# A nanobody against an Acidithiobacillus DUF5397 protein

The starting design was a 124-residue nanobody directed at a DUF5397 family protein from Acidithiobacillus, possibly a single domain of it. Every structure and binding effect described here was a computational prediction, and none was measured.

Target sequence: MPPLLENVLYNHEIRRVPMQPHIAGFPHPELIGTFRQFGPFGIPYQILKEGHDTVKGWTVEIEVPQTGERLEYPLKDALDDPEAR

Starting nanobody: EVQLVESGGGLVRAGGSLRLSCAASLRLDEGTLQISGWFRQDPGKEREFVAAIIGSAGSTSYPDSVKGRFTISKDNARNAVYLQMNNLKPEDTAVYYCAVRQVNSARFEPYTYWGQGTQVTVSS

Predicted complex (target, then binder):
């Protein structure tokens, strides 16, 4: 079976195109640098940079100015959180 | 599973004071950011934010309606949160709920735990 060693699909255009997926970039780069608040609690945080694209969605890295703590935080929750300032 | 239990509610005359306590049944996650807070609700109304405290150092937030009269505090050793309510007014009558929001980096979904509520009644 060596002649069919990818002969049918050595159409590398088809395989290469699907193997070079469109890299979905971080979907909300406009949030970087902005401040939001943890839900209804009135405690602000700053979105420092994009985090990771996980099976549960994107994350962001945030900093809490009042405590200096940094952590990963779900983007979906950041979008639902109120703007601060 | 964490359970939050409020205590310290009751009947008090206007101008009086009460101190609410909120104890967690288990120690909330160490190495996570916790936001503890108090909310209140009258029958037929939406739940209203009353106070929040974040971190072990204890930065706080209050709405104008209670600022200067209410103080939230935290006892990390007892895994407890308190609300000191002074100069109480009839408008402060409500069921008060303790809440804790955990922001856990190992789990990217924040959790908010709610207590069962404690009644505060301020008579004129």
């Amino acid at each position: 079976m060596p002649p069919l060693l990818e002969n049918v699909l050595y159409n590398h255009e088809i395989r290469r195109v699907p193997m070079q997926p469109h890299i979905a970039g971080f979907p909300h780069p406009e949030l970087i640098g902005t401040f939001r608040q943890f839900g209804p609690f009135g405690i602000p945080y700053q979105i420092l940079k994009e985090g990771h694209d996980t099976v549960k969605g994107w994350t962001v890295e945030i900093e809490v100015p009042q405590t200096g703590e940094r952590l990963e935080y779900p983007l979906k929750d950041a979008l639902d959180d109120p703007e601060a300032r | 599973e964490v359970q939050l239990v409020e205590s310290g509610g009751g009947l008090v005359r206007a101008g009086g004071s009460l101190r609410l306590s909120c104890a967690a049944s288990l120690r909330l996650d160490e190495g996570t950011l916790q936001i503890s807070g108090w909310f209140r609700q009258d029958p037929g109304k939406e739940r209203e934010f009353v106070a929040a405290i974040i971190g072990s150092a204890g930065s706080t937030s209050y709405p104008d309606s209670v600022k200067g009269r209410f103080t939230i505090s935290k006892d990390n050793a007892r895994n407890a949160v308190y609300l000191q309510m002074n100069n109480l007014k009839p408008e402060d009558t409500a069921v008060y709920y303790c809440a804790v929001r955990q922001v856990n980096s190992a789990r990217f979904e924040p959790y908010t735990y709610w207590g069962q509520g404690t009644q505060v009644t301020v008579s004129s």

Residues are numbered sequentially along each chain, without an antibody numbering scheme. The nanobody gathered around a target loop bearing Phe38 and Phe41. Its Ile35 in CDR1 touched both rings, while framework Phe39 and Phe49, CDR2 Ala52, and CDR3 Ala99 and Arg101 surrounded Phe41. The rest of CDR3 ran across the target's Leu71, Tyr73 and Pro74 toward Lys56, Lys76 and Asp77. Each variant was made from the current lead, the best design up to that point, and compared with it.

## CDR3 along the target's strand

Given F108T, the nanobody was predicted to bind about as well as before. Its Phe108 had rested against the target's Lys56, which the smaller threonine only grazed. That contact apparently counted for little in this pose, and the starting design remained the lead.

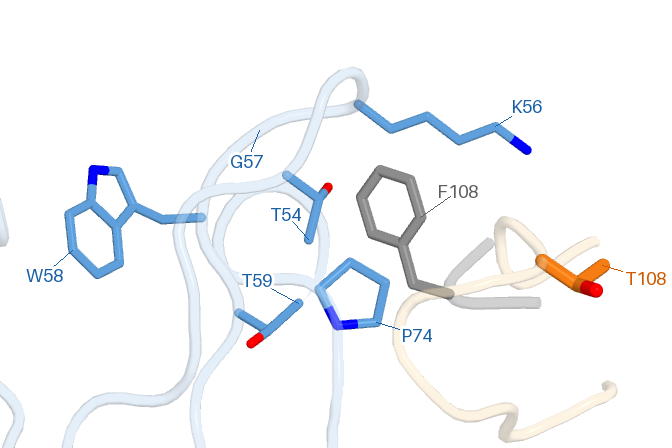
F108T near the target's Lys56, Thr59 and Pro74, with the old side chain in gray, the new one in orange and target residues in blue. Each close-up shows one of several predicted models, with close polar atoms joined by dashes; only those that persist from model to model count as bonds in the text.

The predicted interface for V103R was far worse than that of the current lead. Val103 in CDR3 had nestled among the target's Phe38, Leu71 and Tyr73, and with arginine the complex could not be modelled reliably. A long, charged side chain probably suited this greasy patch poorly.

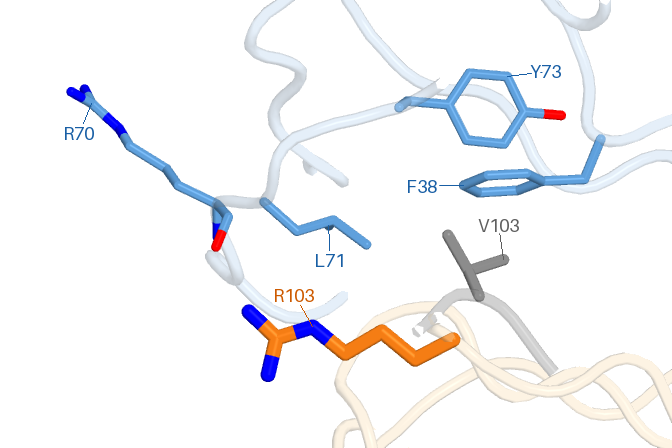
V103R laid onto the earlier design's pose, with the target's Phe38, Leu71 and Tyr73.

## Around the target's Phe38 and Phe41

G37L was a probable impairment to predicted binding. Gly37 in CDR1 had only brushed the target's Phe41, and the leucine variant had no dependable pose. Glycine may have left room that a branched side chain took away.

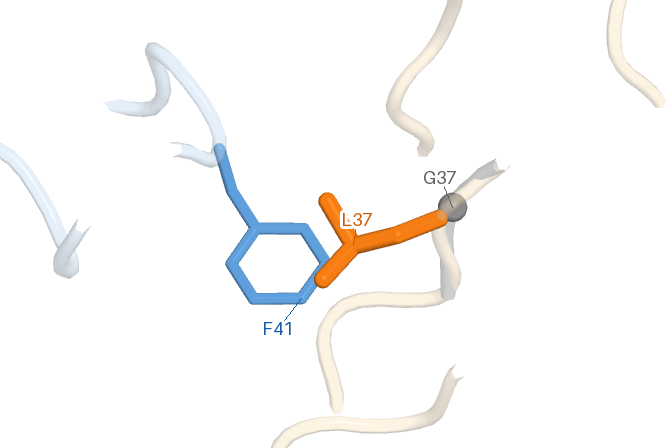
G37L laid onto the earlier design's pose, beside the target's Phe41.

With L33K, the nanobody was expected to bind more loosely. Leu33 in CDR1 had lain against the target's Phe38 and Leu71, whereas the variant's placement was uncertain. Lysine likely brought a charge to a surface that offered little to replace the water around it.

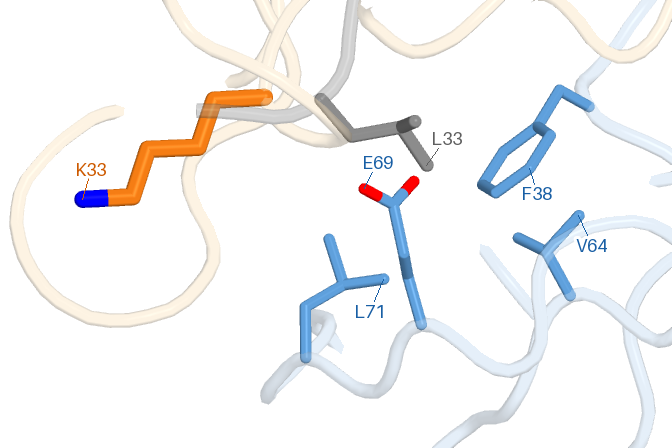
L33K among the target's Phe38, Val64, Glu69 and Leu71.

Given R101I+V103G, the nanobody was predicted to bind worse. Arg101 had contacted the target's Phe41 and hydrogen-bonded to Tyr73, while Val103 had covered the adjoining hydrophobic patch. No trustworthy pose emerged. Glycine removed a side chain from that patch, but the effects of the two swaps could not be separated.

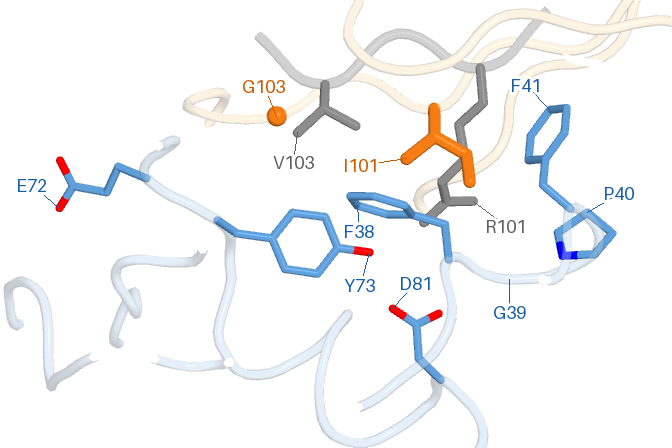
R101I+V103G near the target's Phe38, Phe41 and Tyr73.

The modelled interface for R101Y was far better than that of the current lead. Tyrosine preserved the contact with the target's Phe41 and the hydrogen bond to Tyr73, and also reached Phe38. Elsewhere, the nanobody's Ile35 met the target's Ile43, and its Ser61 hydrogen-bonded to the backbone of Gly42. An uncharged side chain plausibly sat more comfortably between the target's rings. This variant became the lead.

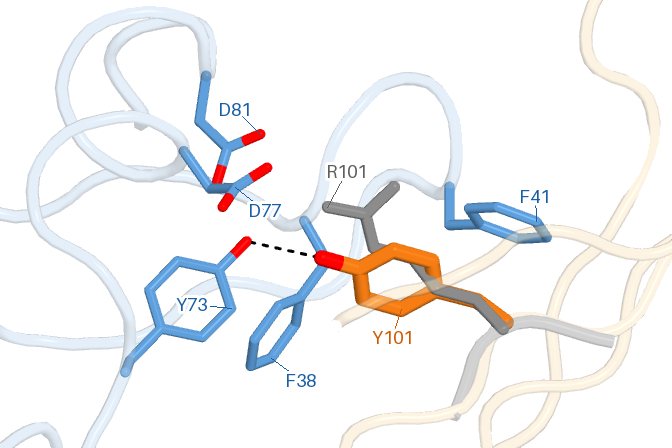
R101Y with the target's Phe38, Phe41 and Tyr73.

I35R+P110L was predicted to be a large impairment. The nanobody's Ile35 had bridged the target's Phe38, Phe41 and Ile43, and Pro110 in CDR3 had leaned on Pro74 and Asp77. The variant could not be placed with confidence. Burying arginine in the hydrophobic cluster was a plausible cause, although neither swap was tested alone.

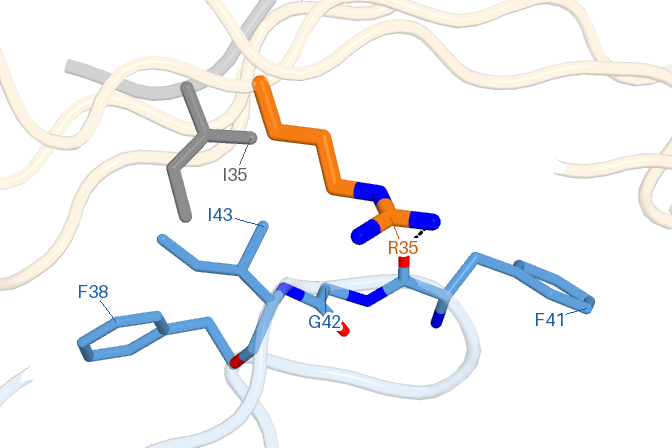
I35R beside the target's Phe38, Phe41 and Ile43.

## The edges formed by CDR3 and CDR2

With F108A, the nanobody was computed to bind more loosely. In the current lead, Phe108 lay against the target's Thr59, while alanine merely skimmed Lys56. Farther away, the nanobody's Ala52 lost touch with the target's Phe41 and Ile43, and its Ser61 lost the bond to Gly42. Trimming this edge seemed to shift the whole binder.

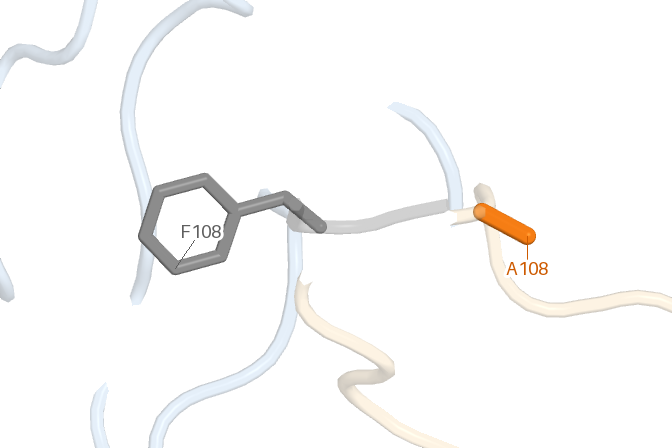
F108A with the old binder laid onto the new pose and no target residue close enough to be drawn.

Given F108T, now alongside Tyr101, the nanobody was predicted to bind worse. Threonine gave up the contact with the target's Thr59 and found no lasting replacement. The nanobody's Ala52 again left Ile43, and its Ser61 left Gly42. A swap that had been neutral in the starting design was costly here, suggesting that its effect depended on how the loop sat.

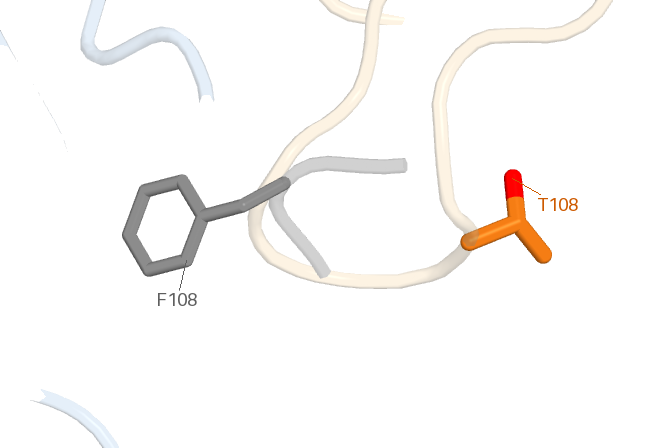
F108T with the old binder laid onto the new pose and no target residue near enough to show.

The predicted interface for A57N was better than that of the current lead. Ala57 in CDR2 had made no consistent contact, but asparagine hydrogen-bonded to the backbone of the target's Gln66 and rested on Thr67. The nanobody's Ile54 also reached Gln66, and its Ser56 bonded to Glu69. A short amide, able to pair with exposed backbone, probably helped draw CDR2 against this polar loop. A57N joined R101Y in the lead.

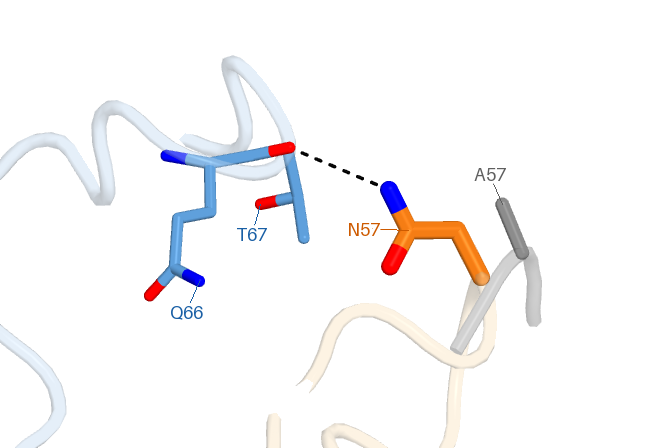
A57N beside the target's Gln66 and Thr67.

R107E was a probable wash for computed binding. Arg107 in CDR3 had no stable partner, and glutamate came only fleetingly near the target's Lys56. Opposite charges at an exposed edge may gain little when water screens them. The lead kept arginine.

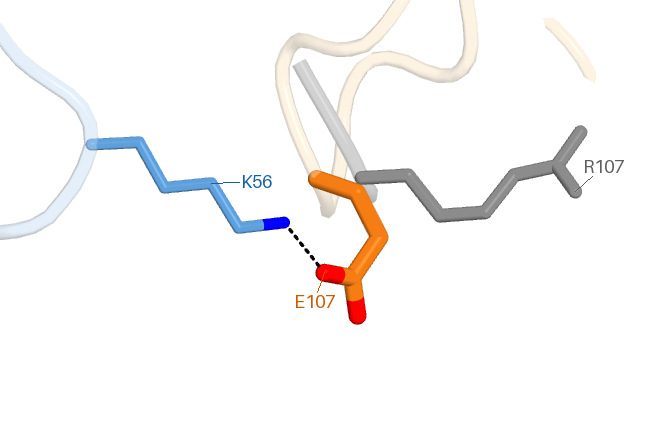
R107E near the target's Lys56.

## Position 101 and the CDR2 rim

With Y101L, the nanobody was expected to bind much like the current lead. Leucine maintained contact with the target's Phe38 and Phe41 but could not hydrogen-bond to Tyr73. Meanwhile, the backbone of the nanobody's Arg107 bonded to the target's Lys56, and its Glu109 moved its salt bridge from Lys56 to Lys76. Nonpolar contact thus seemed to matter more at position 101 than aromaticity or the hydroxyl. Tyrosine stayed.

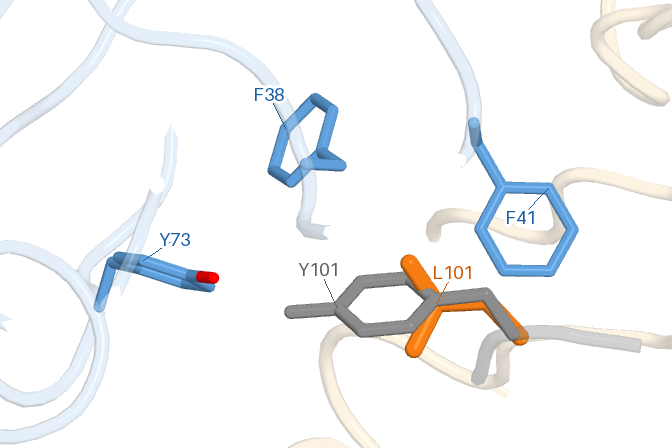
Y101L with the target's Phe38, Phe41 and Tyr73.

Given S56H, the nanobody was predicted to bind worse. Ser56 had hydrogen-bonded to the target's Glu69, whereas histidine simply lay against it, and the nanobody's Ile54 lost Gln66. In CDR3, Ser105 gained contact with the target's Glu72, and Glu109 traded Lys56 for Lys76. The bulkier ring may have disturbed a close fit that the small hydroxyl allowed.

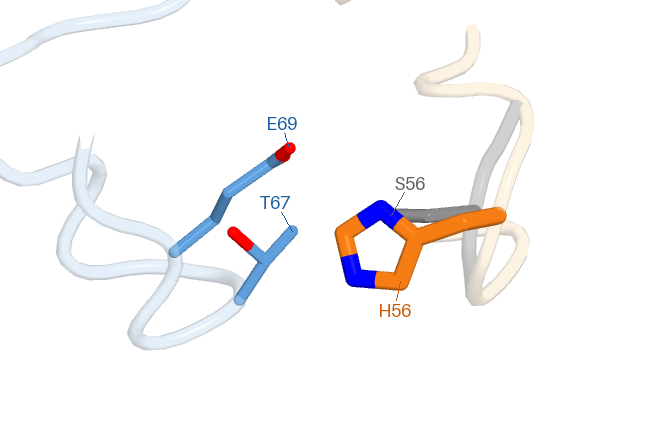
S56H beside the target's Thr67 and Glu69.

The modelled interface for the reversion Y101R was worse than that of the current lead. Arginine retained the contacts with the target's Phe38 and Phe41 and the bond to Tyr73. It even added a salt bridge to Asp81, while the nanobody's Val103 regained Phe38. These contacts did not explain the decline. The cost of partly burying a charge was one possibility, consistent with both tyrosine and leucine faring better.

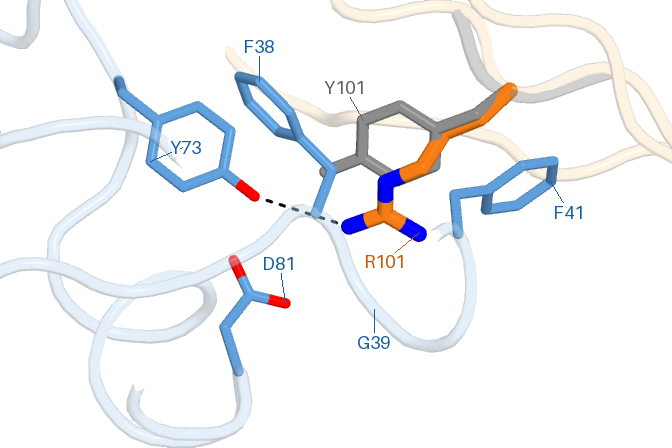
Y101R with the target's Phe38, Phe41, Tyr73 and Asp81.

## CDR3 beside the target's Pro74 and Asp77

F108T+P110Q was a probable improvement in predicted binding. Phe108 had by then been resting on the target's Glu72, and threonine instead settled among Lys56, Thr59 and Pro74. Pro110 had touched the target's Tyr73, Pro74 and Asp77, of which glutamine kept only Asp77. The nanobody's Ser105 gained contact with Glu72 and a bond to its backbone, and the backbone of Arg107 bonded to Lys56.

Removing the rigid proline may have let CDR3 settle in a way that suited threonine. However, P110Q was never tested alone, and the earlier F108T variants lacked Asn57, so the credit belonged to the pair. Both swaps entered the lead.

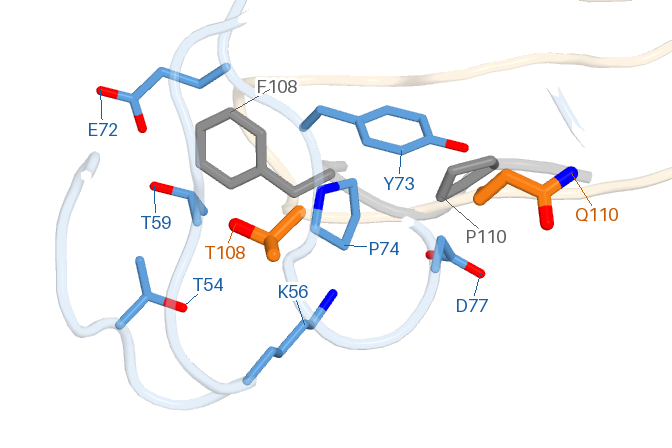
F108T+P110Q with the target's Lys56, Thr59, Glu72, Pro74 and Asp77.

With Q110T, predicted binding was about the same. Threonine kept the contact with the target's Asp77, added a hydrogen bond to it and touched Pro74. The nanobody's Tyr101 also leaned on Tyr73, but its Ala52 lost Phe41. These changes may have cancelled out, and glutamine was retained.

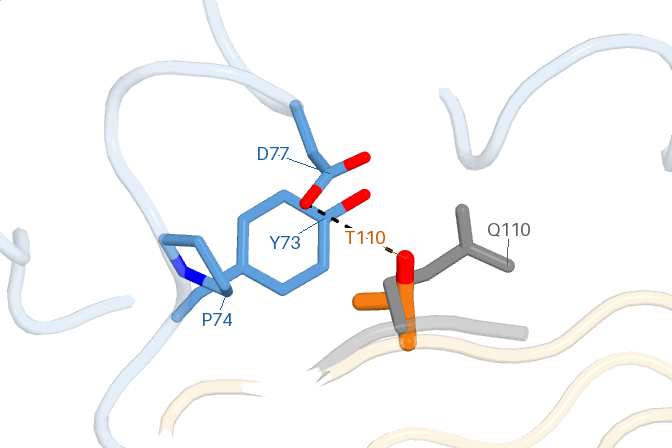
Q110T near the target's Tyr73, Pro74 and Asp77.

## Contacts of CDR2 and CDR1

Given S59E, the nanobody was expected to bind no differently. Ser59 in CDR2 had touched the target's Gln66 and hydrogen-bonded to its backbone, while glutamate kept only the touch. That bond appeared dispensable, and the lead was unchanged.

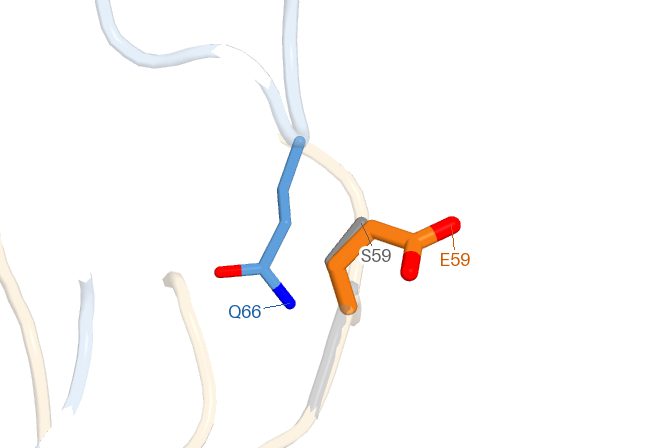
S59E beside the target's Gln66.

The predicted interface for I35T+N57R was far worse than that of the current lead. Threonine still met the target's Phe41 and Ile43 but no longer reached Phe38. Arginine lost asparagine's bond to the Gln66 backbone and only grazed Thr67. The nanobody's Phe49, Ala52 and Ile54 lost the target's Gly42, Ile43 and Gln66, respectively, while its Tyr101 picked up Gly39 and Pro40 and its Thr112 met Pro40. The binder seemed to have shifted as both the hydrophobic core and polar rim weakened, though the blame could not be divided.

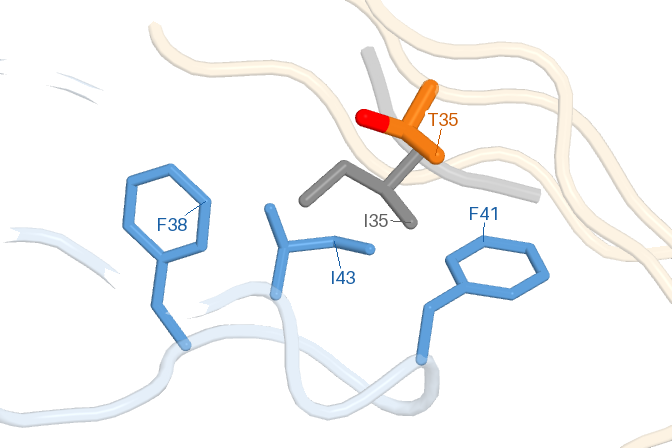
I35T with the target's Phe38, Phe41 and Ile43.

## What the predictions favored

The best design carried A57N+R101Y+F108T+P110Q. It had a confidently modelled interface and was predicted to bind far better than the starting nanobody.

Final nanobody: EVQLVESGGGLVRAGGSLRLSCAASLRLDEGTLQISGWFRQDPGKEREFVAAIIGSNGSTSYPDSVKGRFTISKDNARNAVYLQMNNLKPEDTAVYYCAVYQVNSARTEQYTYWGQGTQVTVSS

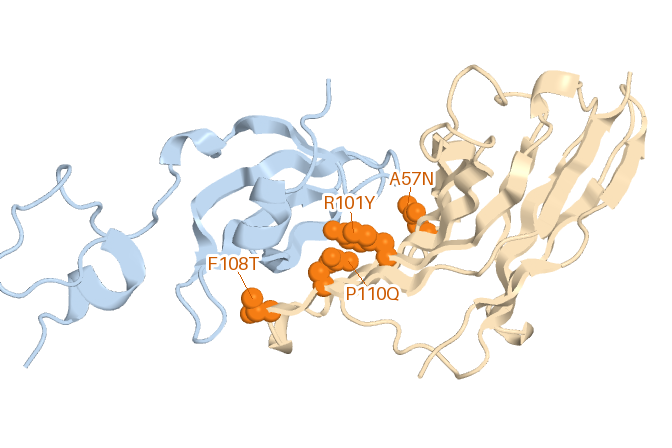
The whole final complex, with the target in pale blue, the nanobody in pale orange and side chains that differ from the start as orange spheres.

Above all, the predictions favored a hydrophobic cradle for the target's Phe38, Phe41 and Ile43, extending to Leu71 and Tyr73. On the nanobody, this meant keeping Leu33, Ile35 and Val103, leaving Gly37 small, and placing tyrosine or leucine at 101. Phe39, Phe49, Ala52, Ile54 and Ala99 completed the cradle but were never varied.

At the rim, the predictions favored compact polar side chains: the nanobody's Asn57 for the target's Gln66 backbone, and its Ser56 for Glu69. In CDR3, they favored Thr108 together with glutamine or threonine at 110, facing the target's Asp77. Positions 59 and 107 tolerated glutamate without benefit.

The predictions argued against positive charges within the hydrophobic cradle, added bulk at 37 or 56, and shrinking position 108 on its own.